The starting design is a nanobody modelled against the DNA-binding response regulator MtrA.

Target sequence: MNNKLIFIVDDEPAICRLMRILLEDTGYDIKEFHNGAELMEELLHSALPELVLLDIMLPGMNGYDICRFIKNDPALKQIKVLLFSALSENEMKGKAETSGADAYFSKNIELEYLREKIVTAINPQL

Starting nanobody: QVQLQESGGGLVQAGGSLRLSCAASGRTSSLVSMGWFRQAPGKEREFVATILLAVGQTYYTDSVKGRFTISRDNAKNTVYLQMNSLKPDDTAVYYCAASLTVGFAGRTESSMNYWGQGTQVTVSS

This is the structural model for those sequences.
Amino acid sequence: MNNKLIFIVDDEPAICRLMRILLEDTGYDIKEFHNGAELMEELLHSALPELVLLDIMLPGMNGYDICRFIKNDPALKQIKVLLFSALSENEMKGKAETSGADAYFSKNIELEYLREKIVTAINPQL
Amino acid sequence: QVQLQESGGGLVQAGGSLRLSCAASGRTSSLVSMGWFRQAPGKEREFVATILLAVGQTYYTDSVKGRFTISRDNAKNTVYLQMNSLKPDDTAVYYCAASLTVGFAGRTESSMNYWGQGTQVTVSS
Repeated sequence: MNNKLIFIVDDEPAICRLMRILLEDTGYDIKEFHNGAELMEELLHSALPELVLLDIMLPGMNGYDICRFIKNDPALKQIKVLLFSALSENEMKGKAETSGADAYFSKNIELEYLREKIVTAINPQL
Repeated sequence: QVQLQESGGGLVQAGGSLRLSCAASGRTSSLVSMGWFRQAPGKEREFVATILLAVGQTYYTDSVKGRFTISRDNAKNTVYLQMNSLKPDDTAVYYCAASLTVGFAGRTESSMNYWGQGTQVTVSS
């Protein structure tokens, strides 16, 4: 696995572009996806990311189910999955934990804090 | 730590135009979005327009699309709302708001961290 790759999955393209800017000085390559089908195709046929930042409320697909798919596949389960959603943390708590996500955050957290959490998740020695 | 100062409100005849400004000061480097909400008498405050500062993406409530334009000047930490073809229903106190988050892309009151004092816009028929 080329270990400098992050996937961002959100059906709002401007959010994906914003997250790319947030992470551009980290040295990681960023790929953006706008639905679960695009993500799943990439995971089956291409280089795997170290981390996926995954929106829960995607059109046609539930981010909890995508997370569960990743975590139940022996070839994929090493990927860190951070859920990132307009839902509150209270709304996510039970389902996020049972999906196997490595962490979950509301989109109402400060973006700089989210950046710190992403960087730490990829480089836990920091 | 961020202060927002609106200007540009006033009285205008229906069909007229106004331009609102909102200058941000203080610790502005962490701002993700800035935008405008409005509150008419007896109504809840509602979303009008917002811009994601780093990427320039804009969003508008349906009733103002085609008439209002939000823009930014990042060097001055200022956003503008150009309001054309004003209607009496646009009469409200307009509030500048800013967010440190991407919550609903800055389209909801609950995602906003800072608020201005508001500026009155009155549209007469």

Residues are numbered sequentially along each chain, without an antibody numbering scheme. All structures and binding outcomes here are computed predictions, not measurements.

The binder's CDR3 places Val102 among the target's Ile15, Leu18, Phe84, Lys107 and Leu111, while its backbone hydrogen-bonds to the target's 107–111 stretch. In CDR2, Val55, Gln57 and Tyr59 meet a target helix and the adjacent Glu12. In CDR1, Val32 rests against target Leu111, and Ser30 hydrogen-bonds to target Glu112.

Each candidate makes one edit to the incumbent, the best binder so far, which at first is the starting design.

## Candidate 1: S111Q

Is S111Q bad news for binding?

Result: Yes, predicted binding suffers. The binder's Ser111, in CDR3, only grazes target Asn108. Glutamine reaches farther, lying against Asn108 and hydrogen-bonding to it. These gains do not explain the decline, though restraining a long, flexible side chain may cost more than the bond returns.

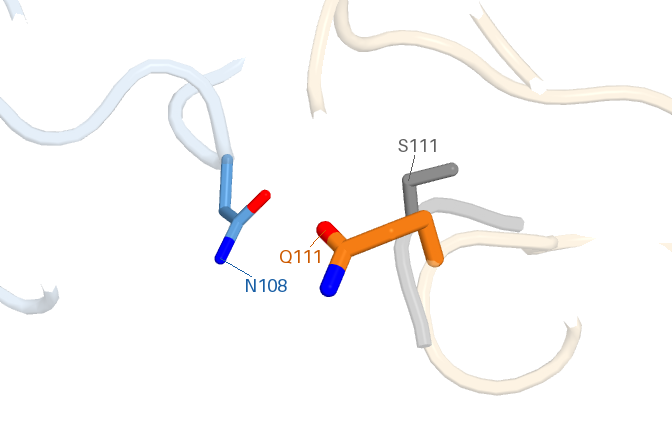
S111Q beside target Asn108, with the old side chain gray, the new one orange and target residues blue. These views use one predicted model apiece and draw its polar contacts as dashes; a bond that most other predictions lack is treated as absent in the text.

## Candidate 2: A54Y

Does A54Y strengthen binding to the target?

Result: No, predicted binding gets much weaker. Ala54 in CDR2 lightly brushes the target's Leu18 and Ile21. Tyrosine keeps only the faint Ile21 contact, and binder Val102 loses target Phe84. The large ring may shift the binder on the helix.

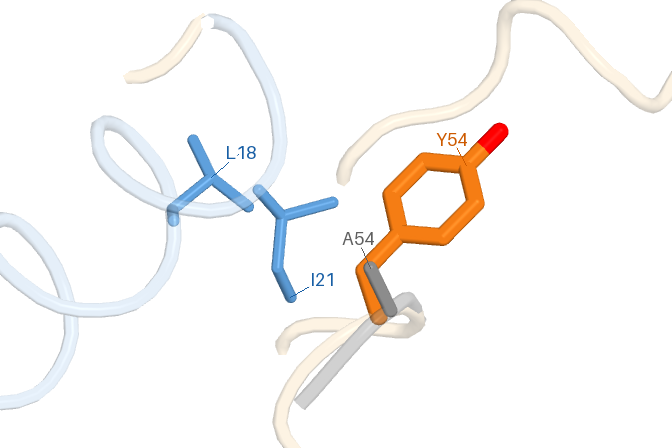
A54Y with target Leu18 and Ile21.

## Candidate 3: V32I

Does V32I cost us anything in binding?

Result: Yes, some binding is lost in the prediction. Either side chain at this CDR1 position rests against target Leu111. Isoleucine's extra carbon finds no new partner, and the contacts offer no clear reason for the loss.

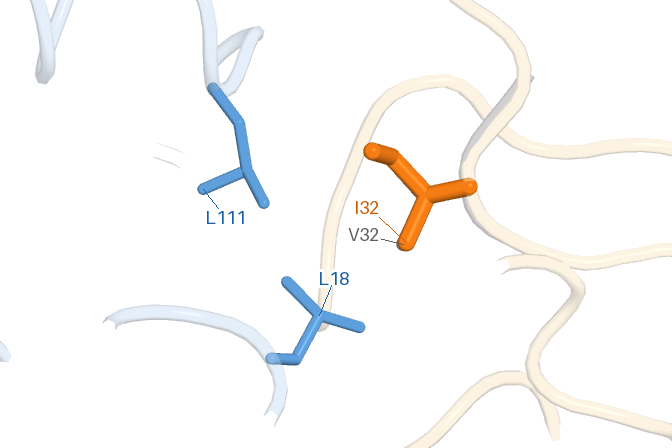
V32I with target Leu18 and Leu111.

## Candidate 4: V102N

Following V102N, how does the binder compare with the incumbent?

Result: It is predicted to bind far worse. Valine at this CDR3 position sits in a largely hydrophobic pocket on the target, whereas the asparagine candidate cannot be placed reliably, so its contacts are unknown. A polar amide would probably give up water here without finding enough hydrogen-bond partners.

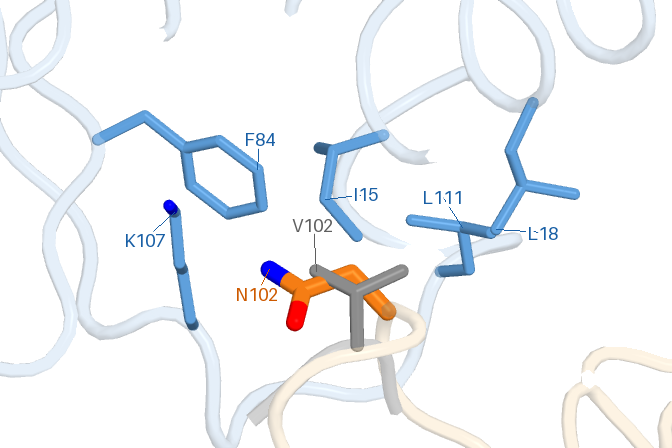
V102N laid onto the earlier design's pose, with target Ile15, Leu18, Phe84, Lys107 and Leu111.

## Candidate 5: V102I

Does V102I reduce binding to the target?

Result: No, it increases predicted binding. Like valine, isoleucine contacts the target's Ile15, Leu18, Phe84, Lys107 and Leu111 and makes the backbone hydrogen bond to Lys107. It probably fills the pocket more fully. Elsewhere, binder Arg107 gains a salt bridge to target Glu12. This candidate becomes the incumbent.

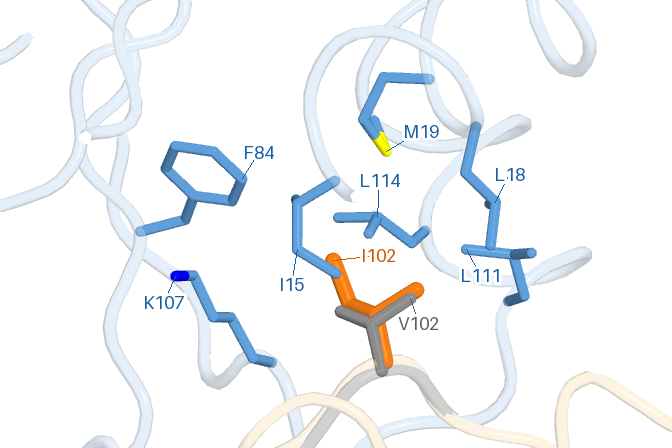
V102I among target Ile15, Leu18, Met19, Phe84, Lys107, Leu111 and Leu114.

## Candidate 6: T108D

Does the T108D variant weaken or strengthen the association with the target?

Result: It strengthens the predicted association. Neither threonine nor aspartate at this CDR3 position touches the target consistently, but binder Ser111 now hydrogen-bonds to target Asn108. The effect appears indirect, perhaps through the shape of the loop. The new incumbent carries both V102I and T108D.

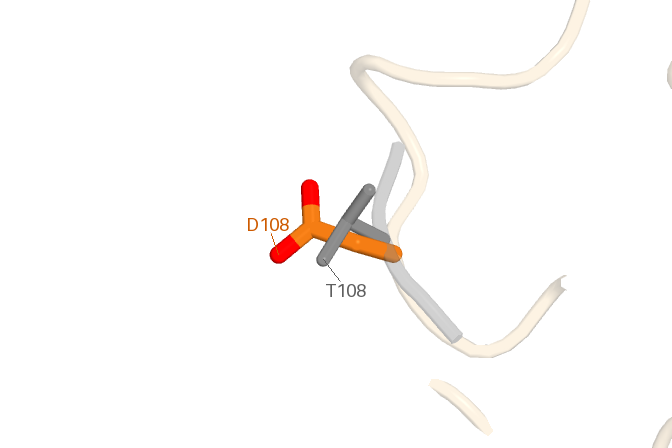
T108D, with no target residue close enough to draw.

## Candidate 7: S111T

Is S111T bad news for binding?

Result: No, the predicted news is neutral. The binder's serine hydrogen-bonds to target Asn108, while threonine, also small and hydroxyl-bearing, merely skims it. That bond therefore seems dispensable, and may not account for the benefit of T108D. The incumbent keeps serine.

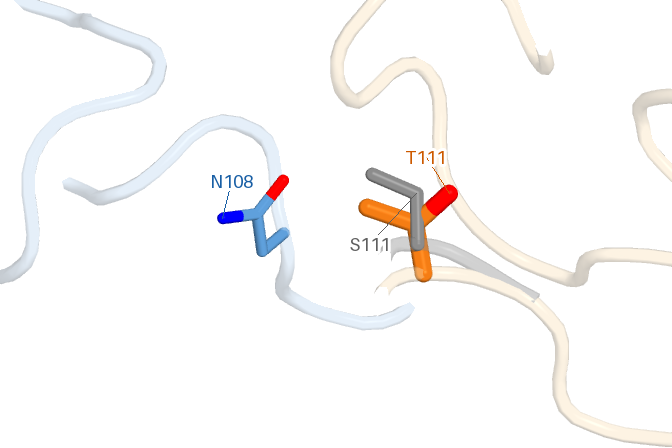
S111T beside target Asn108.

## Candidate 8: Y59H

Does Y59H strengthen binding to the target?

Result: No, modelled binding gets far weaker. Tyr59 in CDR2 lies against target Glu12 and hydrogen-bonds to it, but histidine makes no lasting target contact. Although it can also donate a hydrogen bond, it is probably too short to reach the carboxylate.

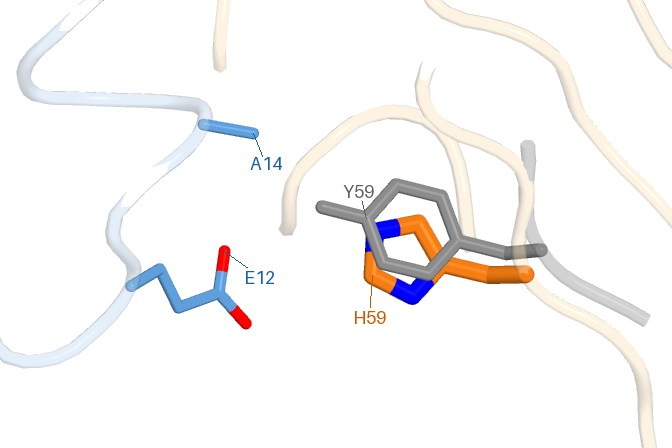
Y59H with target Glu12 and Ala14.

## Candidate 9: G103E

Does G103E cost us anything in binding?

Result: Yes, predicted binding falls. Gly103 in CDR3 makes a backbone hydrogen bond to target Lys107. Glutamate keeps it and adds contact with the target's Lys107 and Asn108, but forms no salt bridge, and binder Ser111 loses its bond to Asn108. The loop may need glycine's small size or backbone freedom.

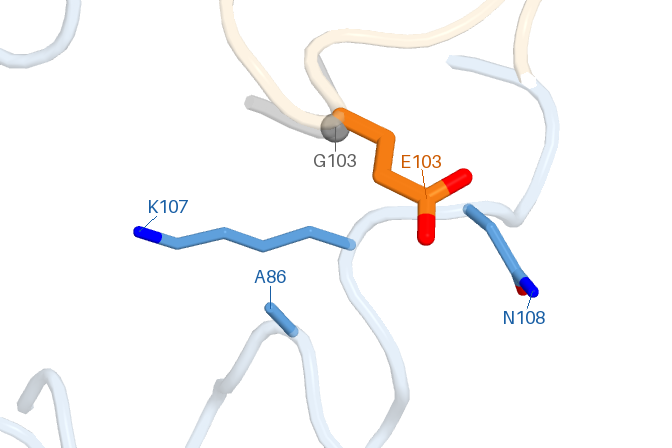
G103E with target Ala86, Lys107 and Asn108.

## Candidate 10: A54S

Following A54S, how does the binder compare with the incumbent?

Result: It is expected to bind comparably. In the incumbent, Ala54 just reaches target Ile21; serine lightly touches both Ile21 and Leu18. Taken with the tyrosine result, this suggests that size matters more than polarity at this edge of CDR2. Alanine stays.

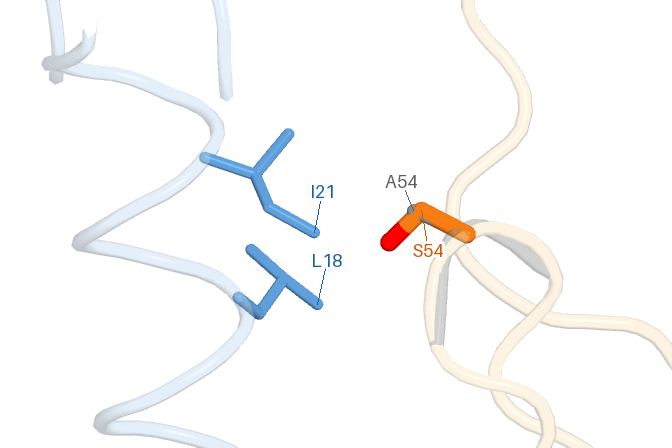
A54S with target Leu18 and Ile21.

## Candidate 11: A105L

Does A105L reduce binding to the target?

Result: Yes, it sharply reduces predicted binding. Ala105 in CDR3 is in faint contact with target Ile15. Leucine presses against the target's Ile15 and Glu12, but binder Ile102 loses Ile15 and Leu18, and binder Ser111 loses its bond to target Asn108. The added bulk seems to lever Ile102 partly out of its pocket.

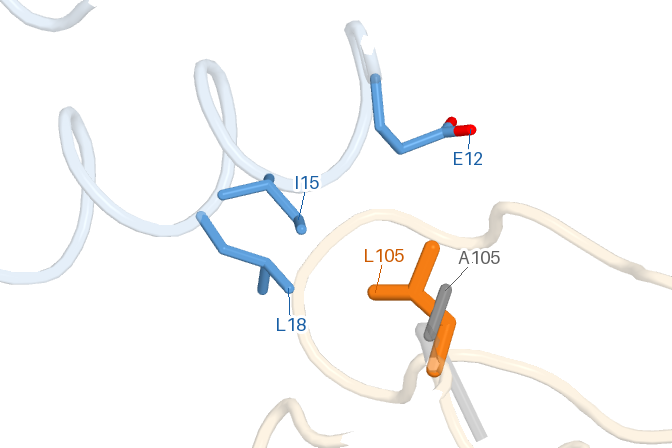
A105L with target Glu12, Ile15 and Leu18.

## Candidate 12: L100V

Does the L100V variant weaken or strengthen the association with the target?

Result: It does neither in the prediction. Both residues at this CDR3 position lean on target Glu110 and make a backbone hydrogen bond to target Leu111, a bond that needs no particular side chain. Binder Ala105 settles against target Ile15 without evident benefit. The incumbent keeps leucine.

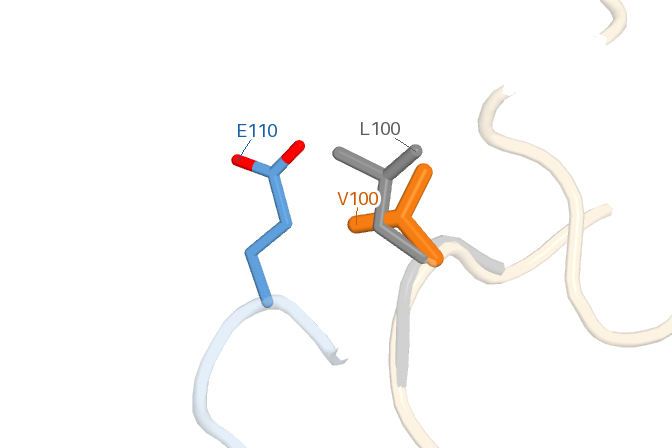
L100V beside target Glu110.

## Candidate 13: S111F

Is S111F bad news for binding?

Result: Yes, modelled binding suffers. Phenylalanine trades the binder serine's hydrogen bond to target Asn108 for contact with Asn108 and target Ala86. Threonine loses that bond harmlessly, while glutamine bonds to Asn108 and still fares worse, so excess size is the likelier common problem.

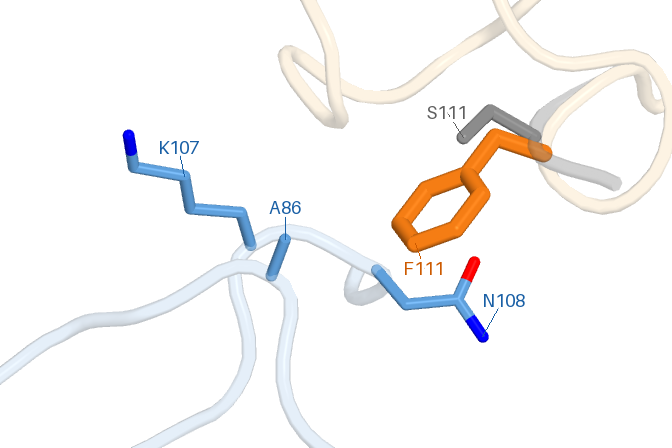
S111F with target Ala86, Lys107 and Asn108.

## Candidate 14: T101M

Does T101M strengthen binding to the target?

Result: No, predicted binding gets weaker. Methionine, like threonine at this CDR3 position, lies against the target's Asn108 and Ile109, but neighboring binder Ile102 loses target Phe84. Compact, branched threonine may hold the backbone in a shape that seats Ile102 better.

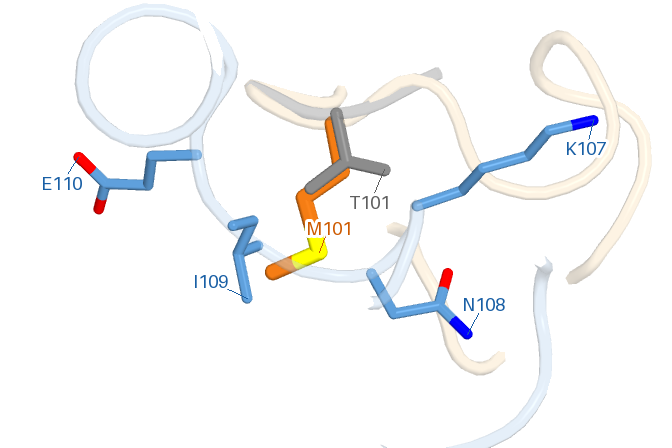
T101M with target Lys107, Asn108, Ile109 and Glu110.

## Candidate 15: L52V

Does L52V cost us anything in binding?

Result: Yes, much of the predicted binding is lost. Leu52 in CDR2 only brushes the target's Ala14, Ile15 and Leu18. Valine contacts Leu18 more firmly, yet binder Val55 loses Leu18, and binder Ile102 loses both Leu18 and target Leu111. Leucine probably supports the surrounding hydrophobic cluster despite its light contact.

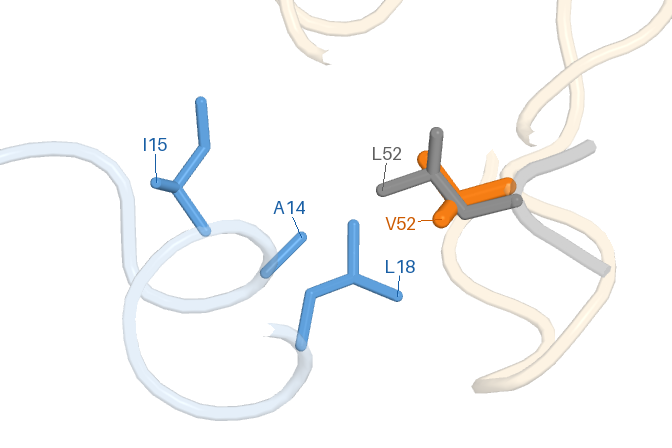
L52V with target Ala14, Ile15 and Leu18.

## Candidate 16: V32I

Following V32I, now alongside V102I and T108D, how does the binder compare with the incumbent?

Result: It is predicted to bind far worse. Binder residue 32 again keeps its contact with target Leu111, but this time binder Ile102 loses target Leu18. The two enlarged side chains may compete for space, which could explain the steeper drop.

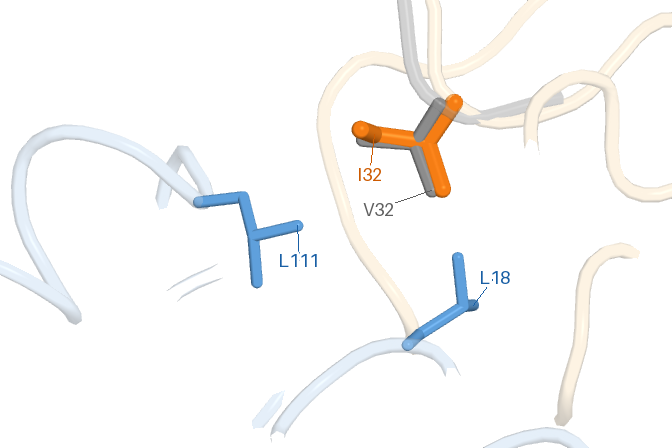
V32I with target Leu18 and Leu111.

## Candidate 17: Y59L

Does Y59L reduce binding to the target?

Result: Yes, it greatly reduces predicted binding. Leucine cannot reproduce the binder tyrosine's hydrogen bond to target Glu12 and scarcely reaches that residue. Binder Ala105 gains contact with Glu12, which does not compensate. Together with histidine, this points to a need for tyrosine's reach and hydroxyl.

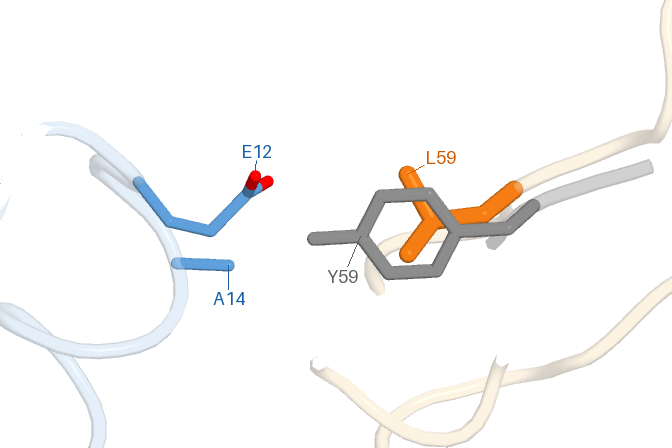
Y59L with target Glu12 and Ala14.

## The resulting design

The best design overall is candidate 6, carrying V102I and T108D. It is predicted to bind far better than the start, with a confidently modelled interface.

Final sequence: QVQLQESGGGLVQAGGSLRLSCAASGRTSSLVSMGWFRQAPGKEREFVATILLAVGQTYYTDSVKGRFTISRDNAKNTVYLQMNSLKPDDTAVYYCAASLTIGFAGRDESSMNYWGQGTQVTVSS

Most starting contacts persist. Binder Phe104 now rests against target Ala86, and binder Ser111 hydrogen-bonds to target Asn108. The starting bond from binder Ser30 to target Glu112 is absent, and binder Arg107's salt bridge is not among the final contacts.

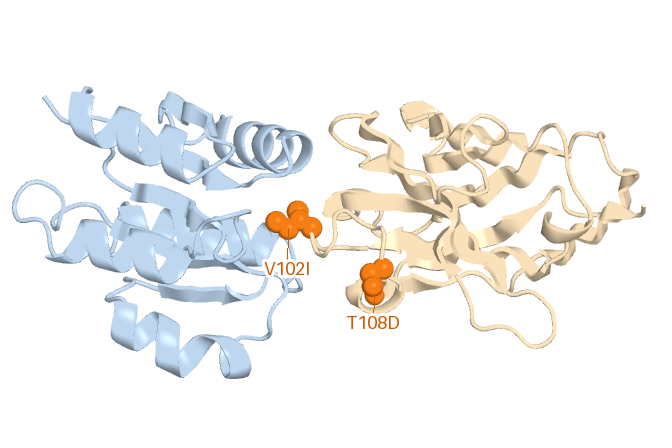
The final complex, with the target pale blue, the binder pale orange and the side chains that differ from the start as orange spheres.

## What this target wants

The predictions favor a hydrophobic anchor at binder position 102, in the target pocket formed by Ile15, Leu18, Phe84, Lys107 and Leu111. Isoleucine does better than valine there, and polar asparagine does far worse. Backbone hydrogen bonds from binder residues 100, 102 and 103 to the target's Leu111 and Lys107 frame this anchor. CDR2 supplies a second hold: Tyr59 on target Glu12, with the unedited Val55 and Gln57 against the helix.

Around the anchor, the predictions favor keeping the binder's Val32, Leu52, Thr101, Gly103 and Ala105. They accept alanine or serine at binder position 54, leucine or valine at 100, and serine or threonine at 111, and prefer aspartate to threonine at 108, away from the target.

They disfavor replacing Tyr59 with a shorter residue, shortening Leu52 and adding bulk around the anchor. Extra contact at an edited position is a poor guide to predicted binding, especially when it loosens residue 102 in its pocket.